The target is a DUF985 domain-containing protein from Plectus sambesii, possibly a single domain of it. The binder is a nanobody, numbered sequentially along its chain.

Target sequence: MATYLPKNAEALELYKKLQLAAHPECTGWFVEVYRSSLPVLRSEETRTALSSIHFLHDGARPGHWRELKSDELFVWQQGSSLQISIISPDGHLKELVIGNILTDSRAHEYQVAMPANHVFASRVLDSSSYTLTACVVAPAWTMDDFKSCDEAEMLARFPQHAEVIKSYF

Starting nanobody: QVQLQESGGGLVQAGGSLRLSCAGSGRIPIKYTRAWFRQAPGKEREFVSSITGRGDTTVYRDSVKGRFTIARDNAANAVYLQMNSLKPEDTAVYYCAAGASQPFMAYWGQGTQVTVSS

Modelled complex:
């Protein structure tokens, strides 16, 4: 969206300095930093080894439920702690918080991996703030690997987690 | 209003070379990825090459690797595609693109025709 900008002052400064863009498939803002040319196999398909972005998470809007055929790693760098909810293909829910473990007792890790074919959603814990992460995807991110999951689909697939699912909509 | 403008296309014999240029307007952020795509008649547009905003990482379609070289000049807000050892199958309209990442191009040029005769 042409008018979708960070409202938090520090986030807006990061948006400008890193020359971020609104993410077309998620909430928040991003720009690609690296895309490998090293070939790897995923099953019988040749892919490239990894890609990475700066990802600025929006305190005002949770990250929507989504699924990726590659592994994705968030590495916390700055701002508020970030909560991530992950549901495995067989329906097992895992939740954790990444952030500065020296300054926020809710955070116990600096990074989290969302394994391939898991669905996940995320939320900045301070809704007036932001979270900056490095986001690494291996093999490299492509649109063919990505799926946004709406509320009806999520509830149909994982009715046992309805409360957590709805909390991100 | 045109944000990207390609030039340098034309007719060339197989085995020859062409250099495509793409001029970008100042509205396109320097940190955005630049890319070349191509589209042959009756086929879908396909990725050719990309270069990150810092110019430190390039990606090539397998069929052009070793023959094509992408480069950028941030001061001129320009991107180039040097095409060597051209083959008839390289015949296509070549498009310059720019966006926050290789999968997400927000700016597209109008295209330049490259025709490789046997």
């Amino acid at each position: 969206m042409a008018t979708y900008l960070p409202k938090n002052a520090e986030a807006l400064e990061l948006y400008k300095k890193l020359q971020l863009a609104a993410h077309p498939e998620c909430t928040g803002w991003f720009v690609e930093v690296y895309r490998s040319s090293l070939p790897v196999l995923r099953s019988e398909e040749t892919r490239t080894a990894l890609s990475s972005i700066h990802f600025l998470h929006d305190g005002a809007r949770p990250g929507h439920w989504r699924e990726l055929k590659s592994d994705e790693l968030f590495v916390w760098q700055q701002g508020s702690s970030l909560q991530i909810s992950i549901i495995s293909p067989d329906g097992h829910l895992k939740e954790l918080v990444i952030g500065n473990i020296l300054t926020d007792s809710r955070a116990h890790e600096y990074q989290v991996a969302m394994p391939a074919n898991h669905v996940f959603a995320s939320r900045v814990l301070d809704s007036s703030s932001y979270t900056l992460t490095a986001c690494v995807v291996a093999p490299a991110w492509t649109m063919d690997d990505f799926k946004s999951c709406d509320e009806a689909e999520m509830l149909a697939r994982f009715p046992q987690h309805a409360e957590v699912i709805k909390s991100y909509f | 209003q045109v944000q990207l403008q390609e030039s340098g296309g034309g007719l060339v014999q197989a085995g020859g070379s062409l250099r495509l240029s793409c001029a970008g307007s100042g509205r396109i952020p320097i940190k955005y990825t630049r890319a070349w795509f191509r589209q042959a008649p009756g086929k879908e547009r396909e990725f050719v090459s990309s270069i990150t905003g810092r110019g430190d990482t390039t990606v090539y379609r397998d069929s052009v690797k070793g023959r094509f070289t992408i480069a950028r000049d941030n001061a001129a807000n320009a991107v180039y595609l040097q095409m060597n050892s051209l083959k008839p199958e390289d015949t296509a309209v070549y498009y310059c693109a720019a966006g926050a990442s290789q999968p997400f191009m927000a700016y597209w040029g109008q295209g330049t025709q490259v025709t490789v005769s046997s």

The site spans the target's helix and loop at K17–E25, its strand at F30–R35, and the patch around W141–M143. All structures and binding changes here are computed, not measured. Each mutant is built on the working design, the best so far, and compared with it.

## Mutant 1

Problem: How does Y32V+Q102K stack up against the starting design?

Solution: Far behind in predicted binding. In CDR1, Y32 only grazes target Q19–A21; in CDR3, Q102 hydrogen-bonds through its backbone to target E32 and lies against R35. Lysine might repel that arginine, but the mutant has no reliable pose to check.

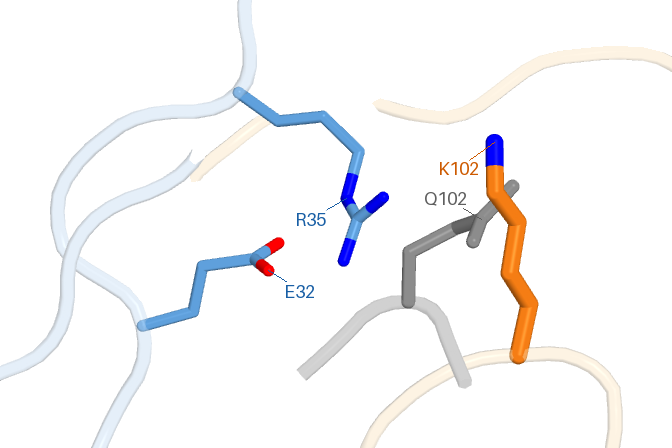
Q102K overlaid on the earlier pose near target E32 and R35, with the old side chain gray, the new orange and target residues blue. Dashes in these pictures mark polar contacts in a single prediction; the text follows the consensus of the predictions, so the two can differ.

## Mutant 2

Problem: Does Q102Y+F104L leave binding intact?

Solution: No, predicted binding is badly impaired. CDR3's F104 nestles among target H23, P24, E25, F30, W141 and M143, a pocket leucine may underfill. With Q102 also replaced and no trustworthy pose, the cause stays open.

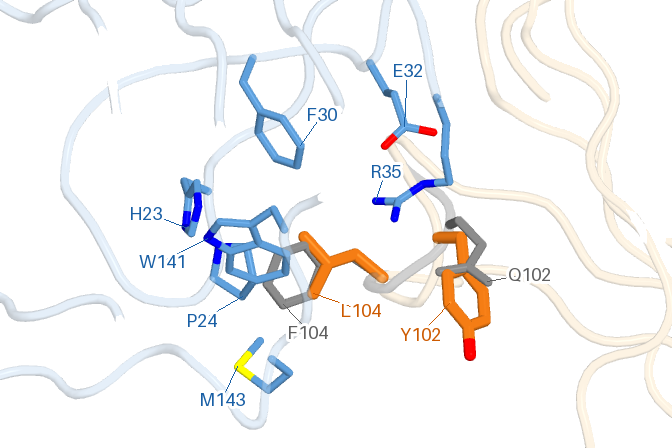
Q102Y+F104L near target F30, R35 and W141.

## Mutant 3

Problem: Does I30E+S101K make the binder less effective?

Solution: Yes, far less, by prediction. CDR1's I30 merely brushes target Q19, while CDR3's S101 sits against target F30 and E32. A long lysine may fit poorly there, though no dependable pose emerges to show it.

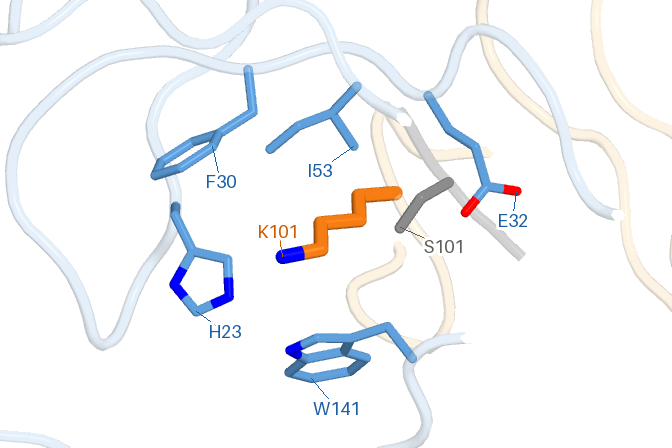
S101K near target F30 and E32.

## Mutant 4

Problem: How does K31R+T57N compare with the working design?

Solution: Far ahead in predicted binding, and both edits are kept. In CDR1, R31 retains lysine's contacts with target L18 and Q19 and adds a hydrogen bond to the L18 backbone. In CDR2, N57 still rests on target Y34 but trades threonine's packing against R35 for a hydrogen bond to its backbone. Both side chains seem well suited to exposed main chain.

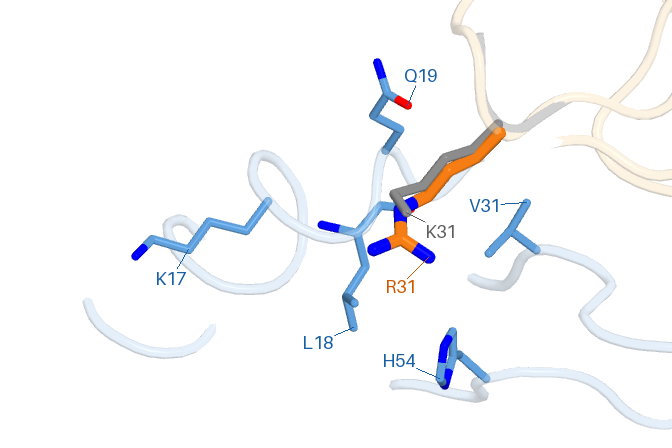
K31R near target K17, L18 and Q19.

## Mutant 5

Problem: Does binding survive I30E+Y32W?

Solution: Yes, it is predicted to improve, and both edits carry forward. These CDR1 positions previously only skimmed the target. Now the backbone of E30 hydrogen-bonds to target Q19, while W32 bonds to the Q19 backbone and packs against A21. Tryptophan offers both a broad ring and a donor. E30's presence here also hints that S101K was the trouble in mutant 3.

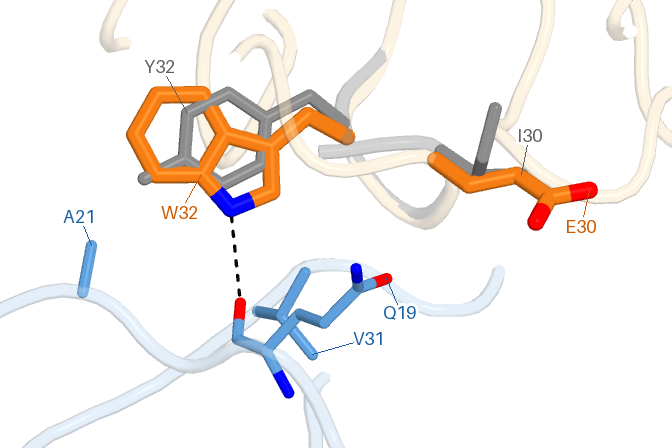
I30E+Y32W near target Q19 and A21.

## Mutant 6

Problem: Does P29S+F104Y weaken the binder?

Solution: Yes, modelled binding is weaker. In CDR1, S29 adds a hydrogen bond to proline's packing on target Q19, but binder E30 and R31 lose their backbone bonds to it. Y104 bonds to target E25 and W141 yet loses H23 and F30. The new bonds apparently fail to repay a loosened loop and an altered pocket fit.

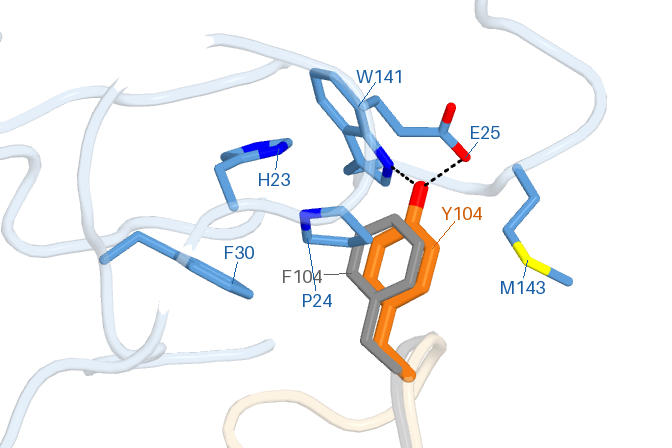
F104Y near target H23, E25, F30 and W141.

## Mutant 7

Problem: Where does N57L+A100D stand against the working design?

Solution: Far behind in the prediction, with no credible pose. Leucine's side chain cannot replace N57's bond to the target R35 backbone. CDR3's A100 touches target F30 and pairs backbone to backbone with E32, so aspartate would put a negative charge beside an aromatic ring and an acid. Either edit could be responsible.

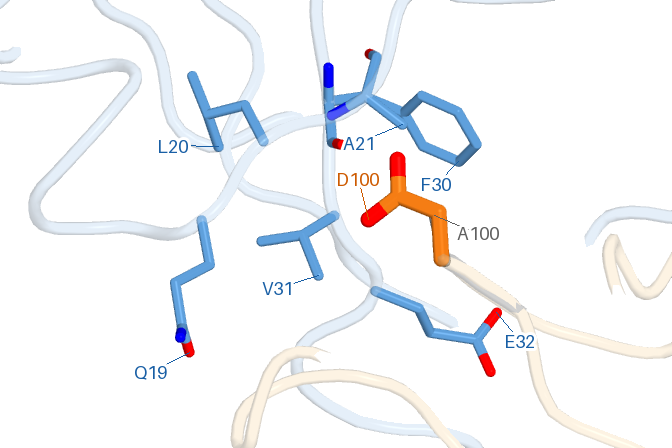
A100D overlaid on the earlier pose near target F30 and E32.

## Mutant 8

Problem: Does R31K+N57T preserve binding?

Solution: No, predicted binding falls. This reversal of mutant 4 removes R31's bond to the target backbone, by now at K17, and N57's to the R35 backbone. Binder T58 also loses its backbone bond to target S37. The pair's value is supported, though their separate shares remain unknown.

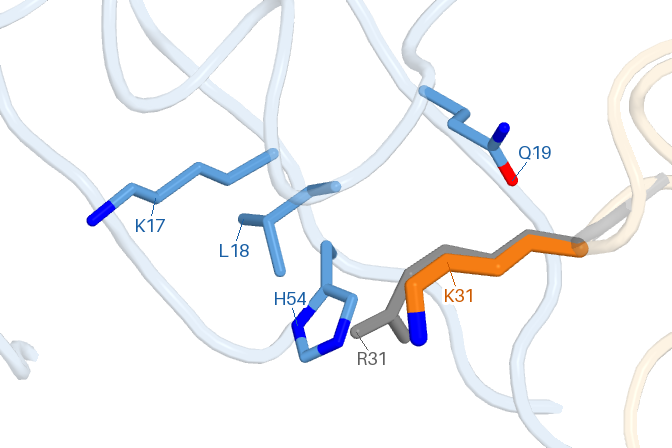
R31K near target K17, L18 and Q19.

## Mutant 9

Problem: Is the binder less effective with E30P+F104L?

Solution: Yes, less effective as modelled. Proline, which has no backbone NH, loses E30's bond to target Q19. L104 keeps target P24, F30 and W141 but lets go of H23, E25 and M143, suggesting it is too small for the pocket.

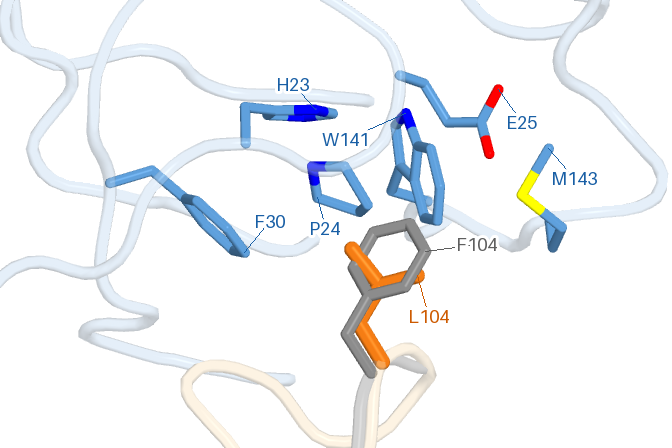
F104L near target P24, F30, W141 and M143.

## Mutant 10

Problem: How does P29Q+V59Y measure up?

Solution: It trails in predicted binding. Q29 touches target Q19 just as proline does, but may leave CDR1 more flexible. In CDR2, V59 packs against target R35, whereas the bulkier tyrosine lies on S37 and T48 instead, possibly a poor exchange.

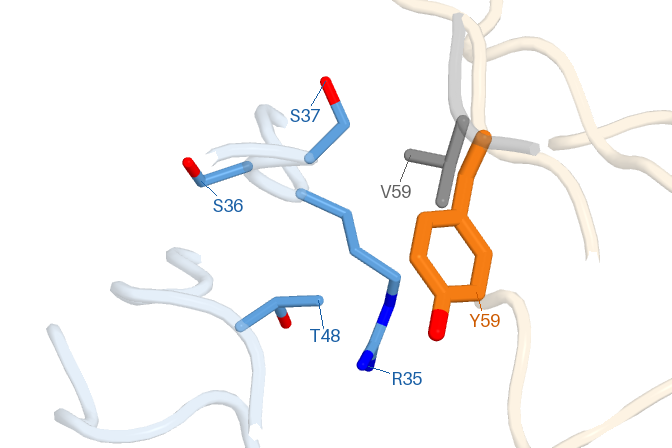
V59Y near target R35, S37 and T48.

## Mutant 11

Problem: Does T52I+P103E leave binding unharmed?

Solution: Yes, computed binding improves, and both edits join the working design. In CDR2, T52 hardly reaches target V33, while the larger, nonpolar isoleucine packs along E32, V33 and R35. In CDR3, E103 gives up proline's contact with target R35, keeps W141, gains T142 and hydrogen-bonds to the M143 backbone, plausibly as an acceptor.

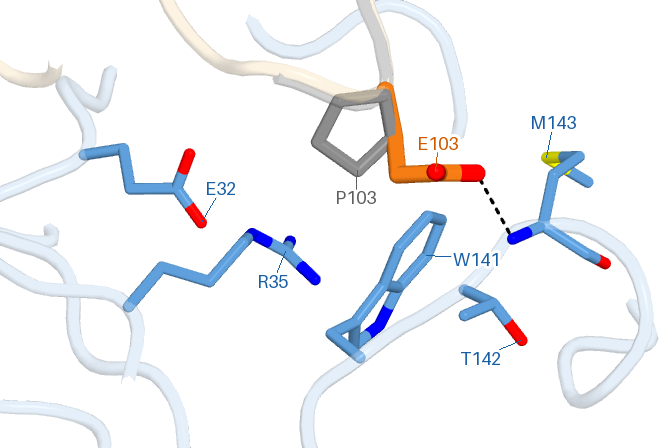
P103E near target W141, T142 and M143.

## Mutant 12

Problem: Does V59H+A100R reduce the binder's effectiveness?

Solution: Yes, in the model it does. H59 keeps valine's contact with target R35 and adds hydrogen bonds to its backbone and to S37. R100 retains alanine's contacts, reaches target A21 and bonds to the A22 backbone. These gains do not explain the decline; burying large polar groups may carry a cost.

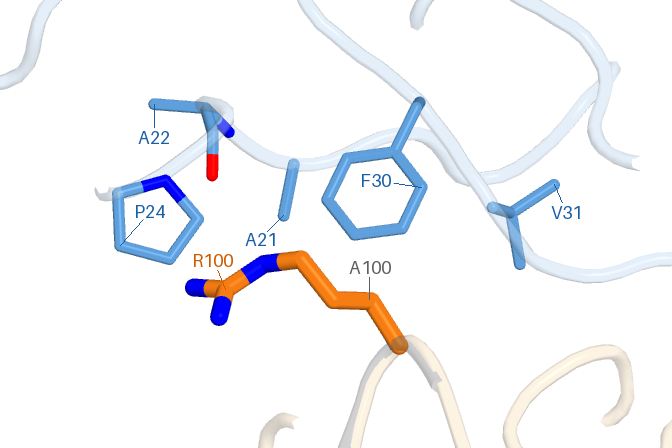
A100R near target A21, A22 and F30.

## Mutant 13

Problem: How does T33L+S101T fare against the working design?

Solution: It falls behind in predicted binding. CDR1's L33 packs against target E32, which threonine scarcely touches, but T101 loses serine's contact with target F30. Binder I52, A100 and F104 also lose target R35, F30 and E25 respectively. Extra bulk around target E32 may nudge the loops out of place.

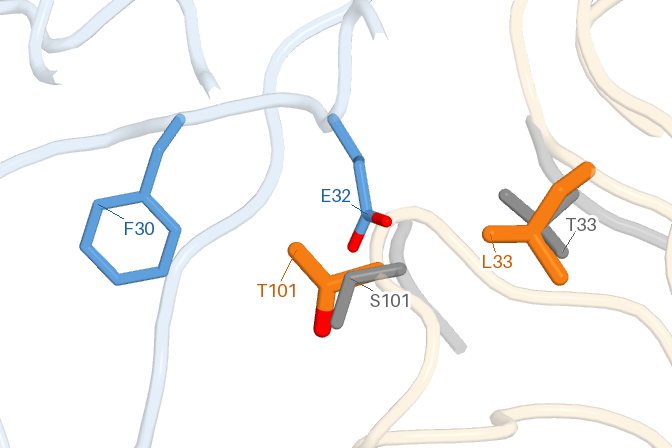
T33L+S101T near target F30 and E32.

## Mutant 14

Problem: Does binding hold with I52V+N57Y?

Solution: Yes, predicted binding is essentially untouched, and the working design stays. V52 keeps target E32 and exchanges V33 and R35 for Y34. Y57 still lies on target Y34 but lacks the bond to the R35 backbone. Aromatic packing may compensate, so that bond appears replaceable.

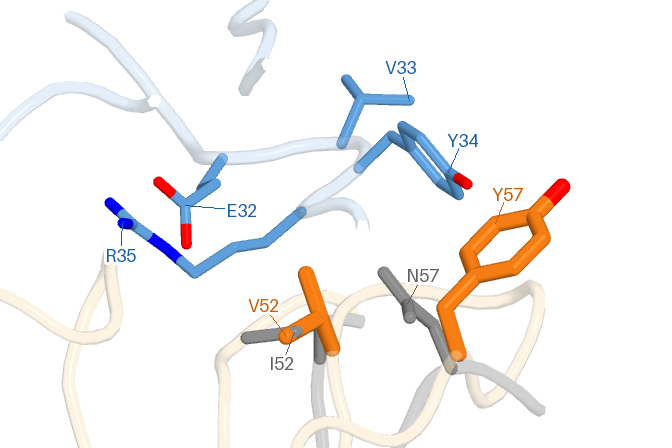
I52V+N57Y near target E32, Y34 and R35.

## Mutant 15

Problem: Does S101R+F104I make for a poorer binder?

Solution: Yes, poorer by prediction. R101 keeps serine's contacts, reaches target W141 and forms a salt bridge with E32, but also approaches the positive R35. I104 loses target H23, E25 and F30. Repulsion and an underfilled pocket may together outweigh the bridge.

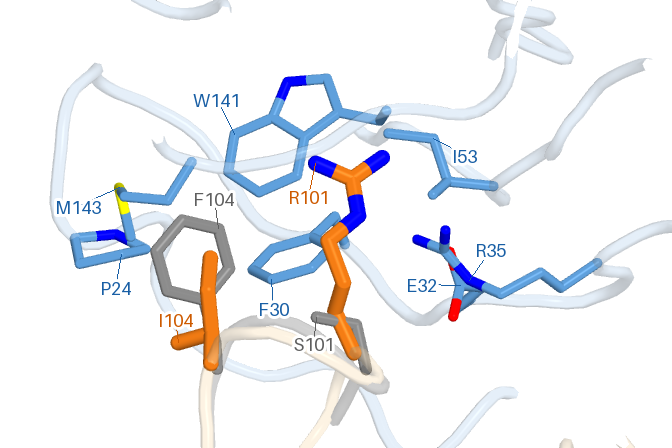
S101R+F104I near target F30, E32, R35 and W141.

## Mutant 16

Problem: How does I52Y+E103K stack up?

Solution: Far behind in predicted binding. Y52 gains a hydrogen bond to target E32 but loses V33. K103 forfeits glutamate's bond to the target M143 backbone and brings positive charge near R35, while binder F104 slips off target H23 and M143. Charge reversal is a plausible cause, although tyrosine's bulk may contribute.

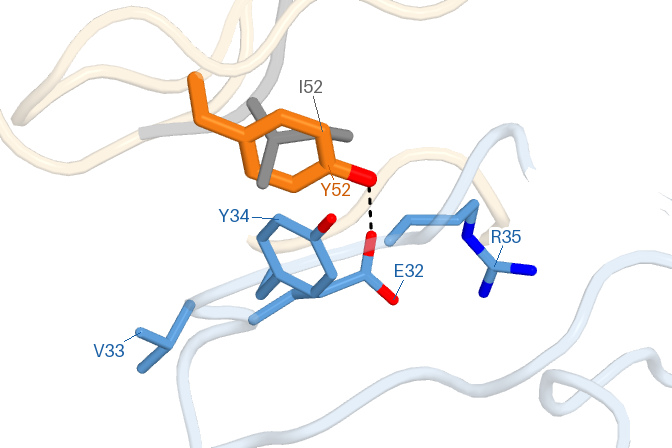
I52Y near target E32, V33 and R35.

## What the target wants

The best design is mutant 11, carrying I30E+K31R+Y32W+T52I+T57N+P103E. Its predicted binding is far better than the starting design's, and its interface is modelled with confidence.

Final nanobody: QVQLQESGGGLVQAGGSLRLSCAGSGRIPERWTRAWFRQAPGKEREFVSSIIGRGDNTVYRDSVKGRFTIARDNAANAVYLQMNSLKPEDTAVYYCAAGASQEFMAYWGQGTQVTVSS

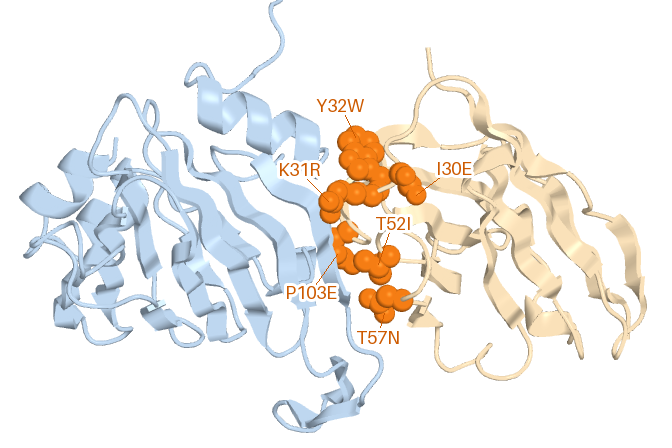
The final complex, with the target pale blue, the binder pale orange and the changed side chains as orange spheres.

Because edits came in pairs, preferences at single positions are inferences. In CDR1, the predictions favor P29, E30, R31 and W32 gripping target K17–A21, largely through hydrogen bonds involving backbone. In CDR2, they favor a mid-sized nonpolar residue at 52, asparagine or perhaps tyrosine at 57, and compact valine at 59, all along the target's E32–R35 strand.

In CDR3, they favor small A100 and S101 against target F30 and E32, Q102 beside them, and E103 reaching the target M143 backbone. Phenylalanine appears best at 104, between target H23, F30 and W141: every mutant replacing it does worse.

The predictions discourage positive charge at binder 101–103 near target R35, larger side chains at 100 and 101, and new hydrogen bonds gained at the expense of existing packing.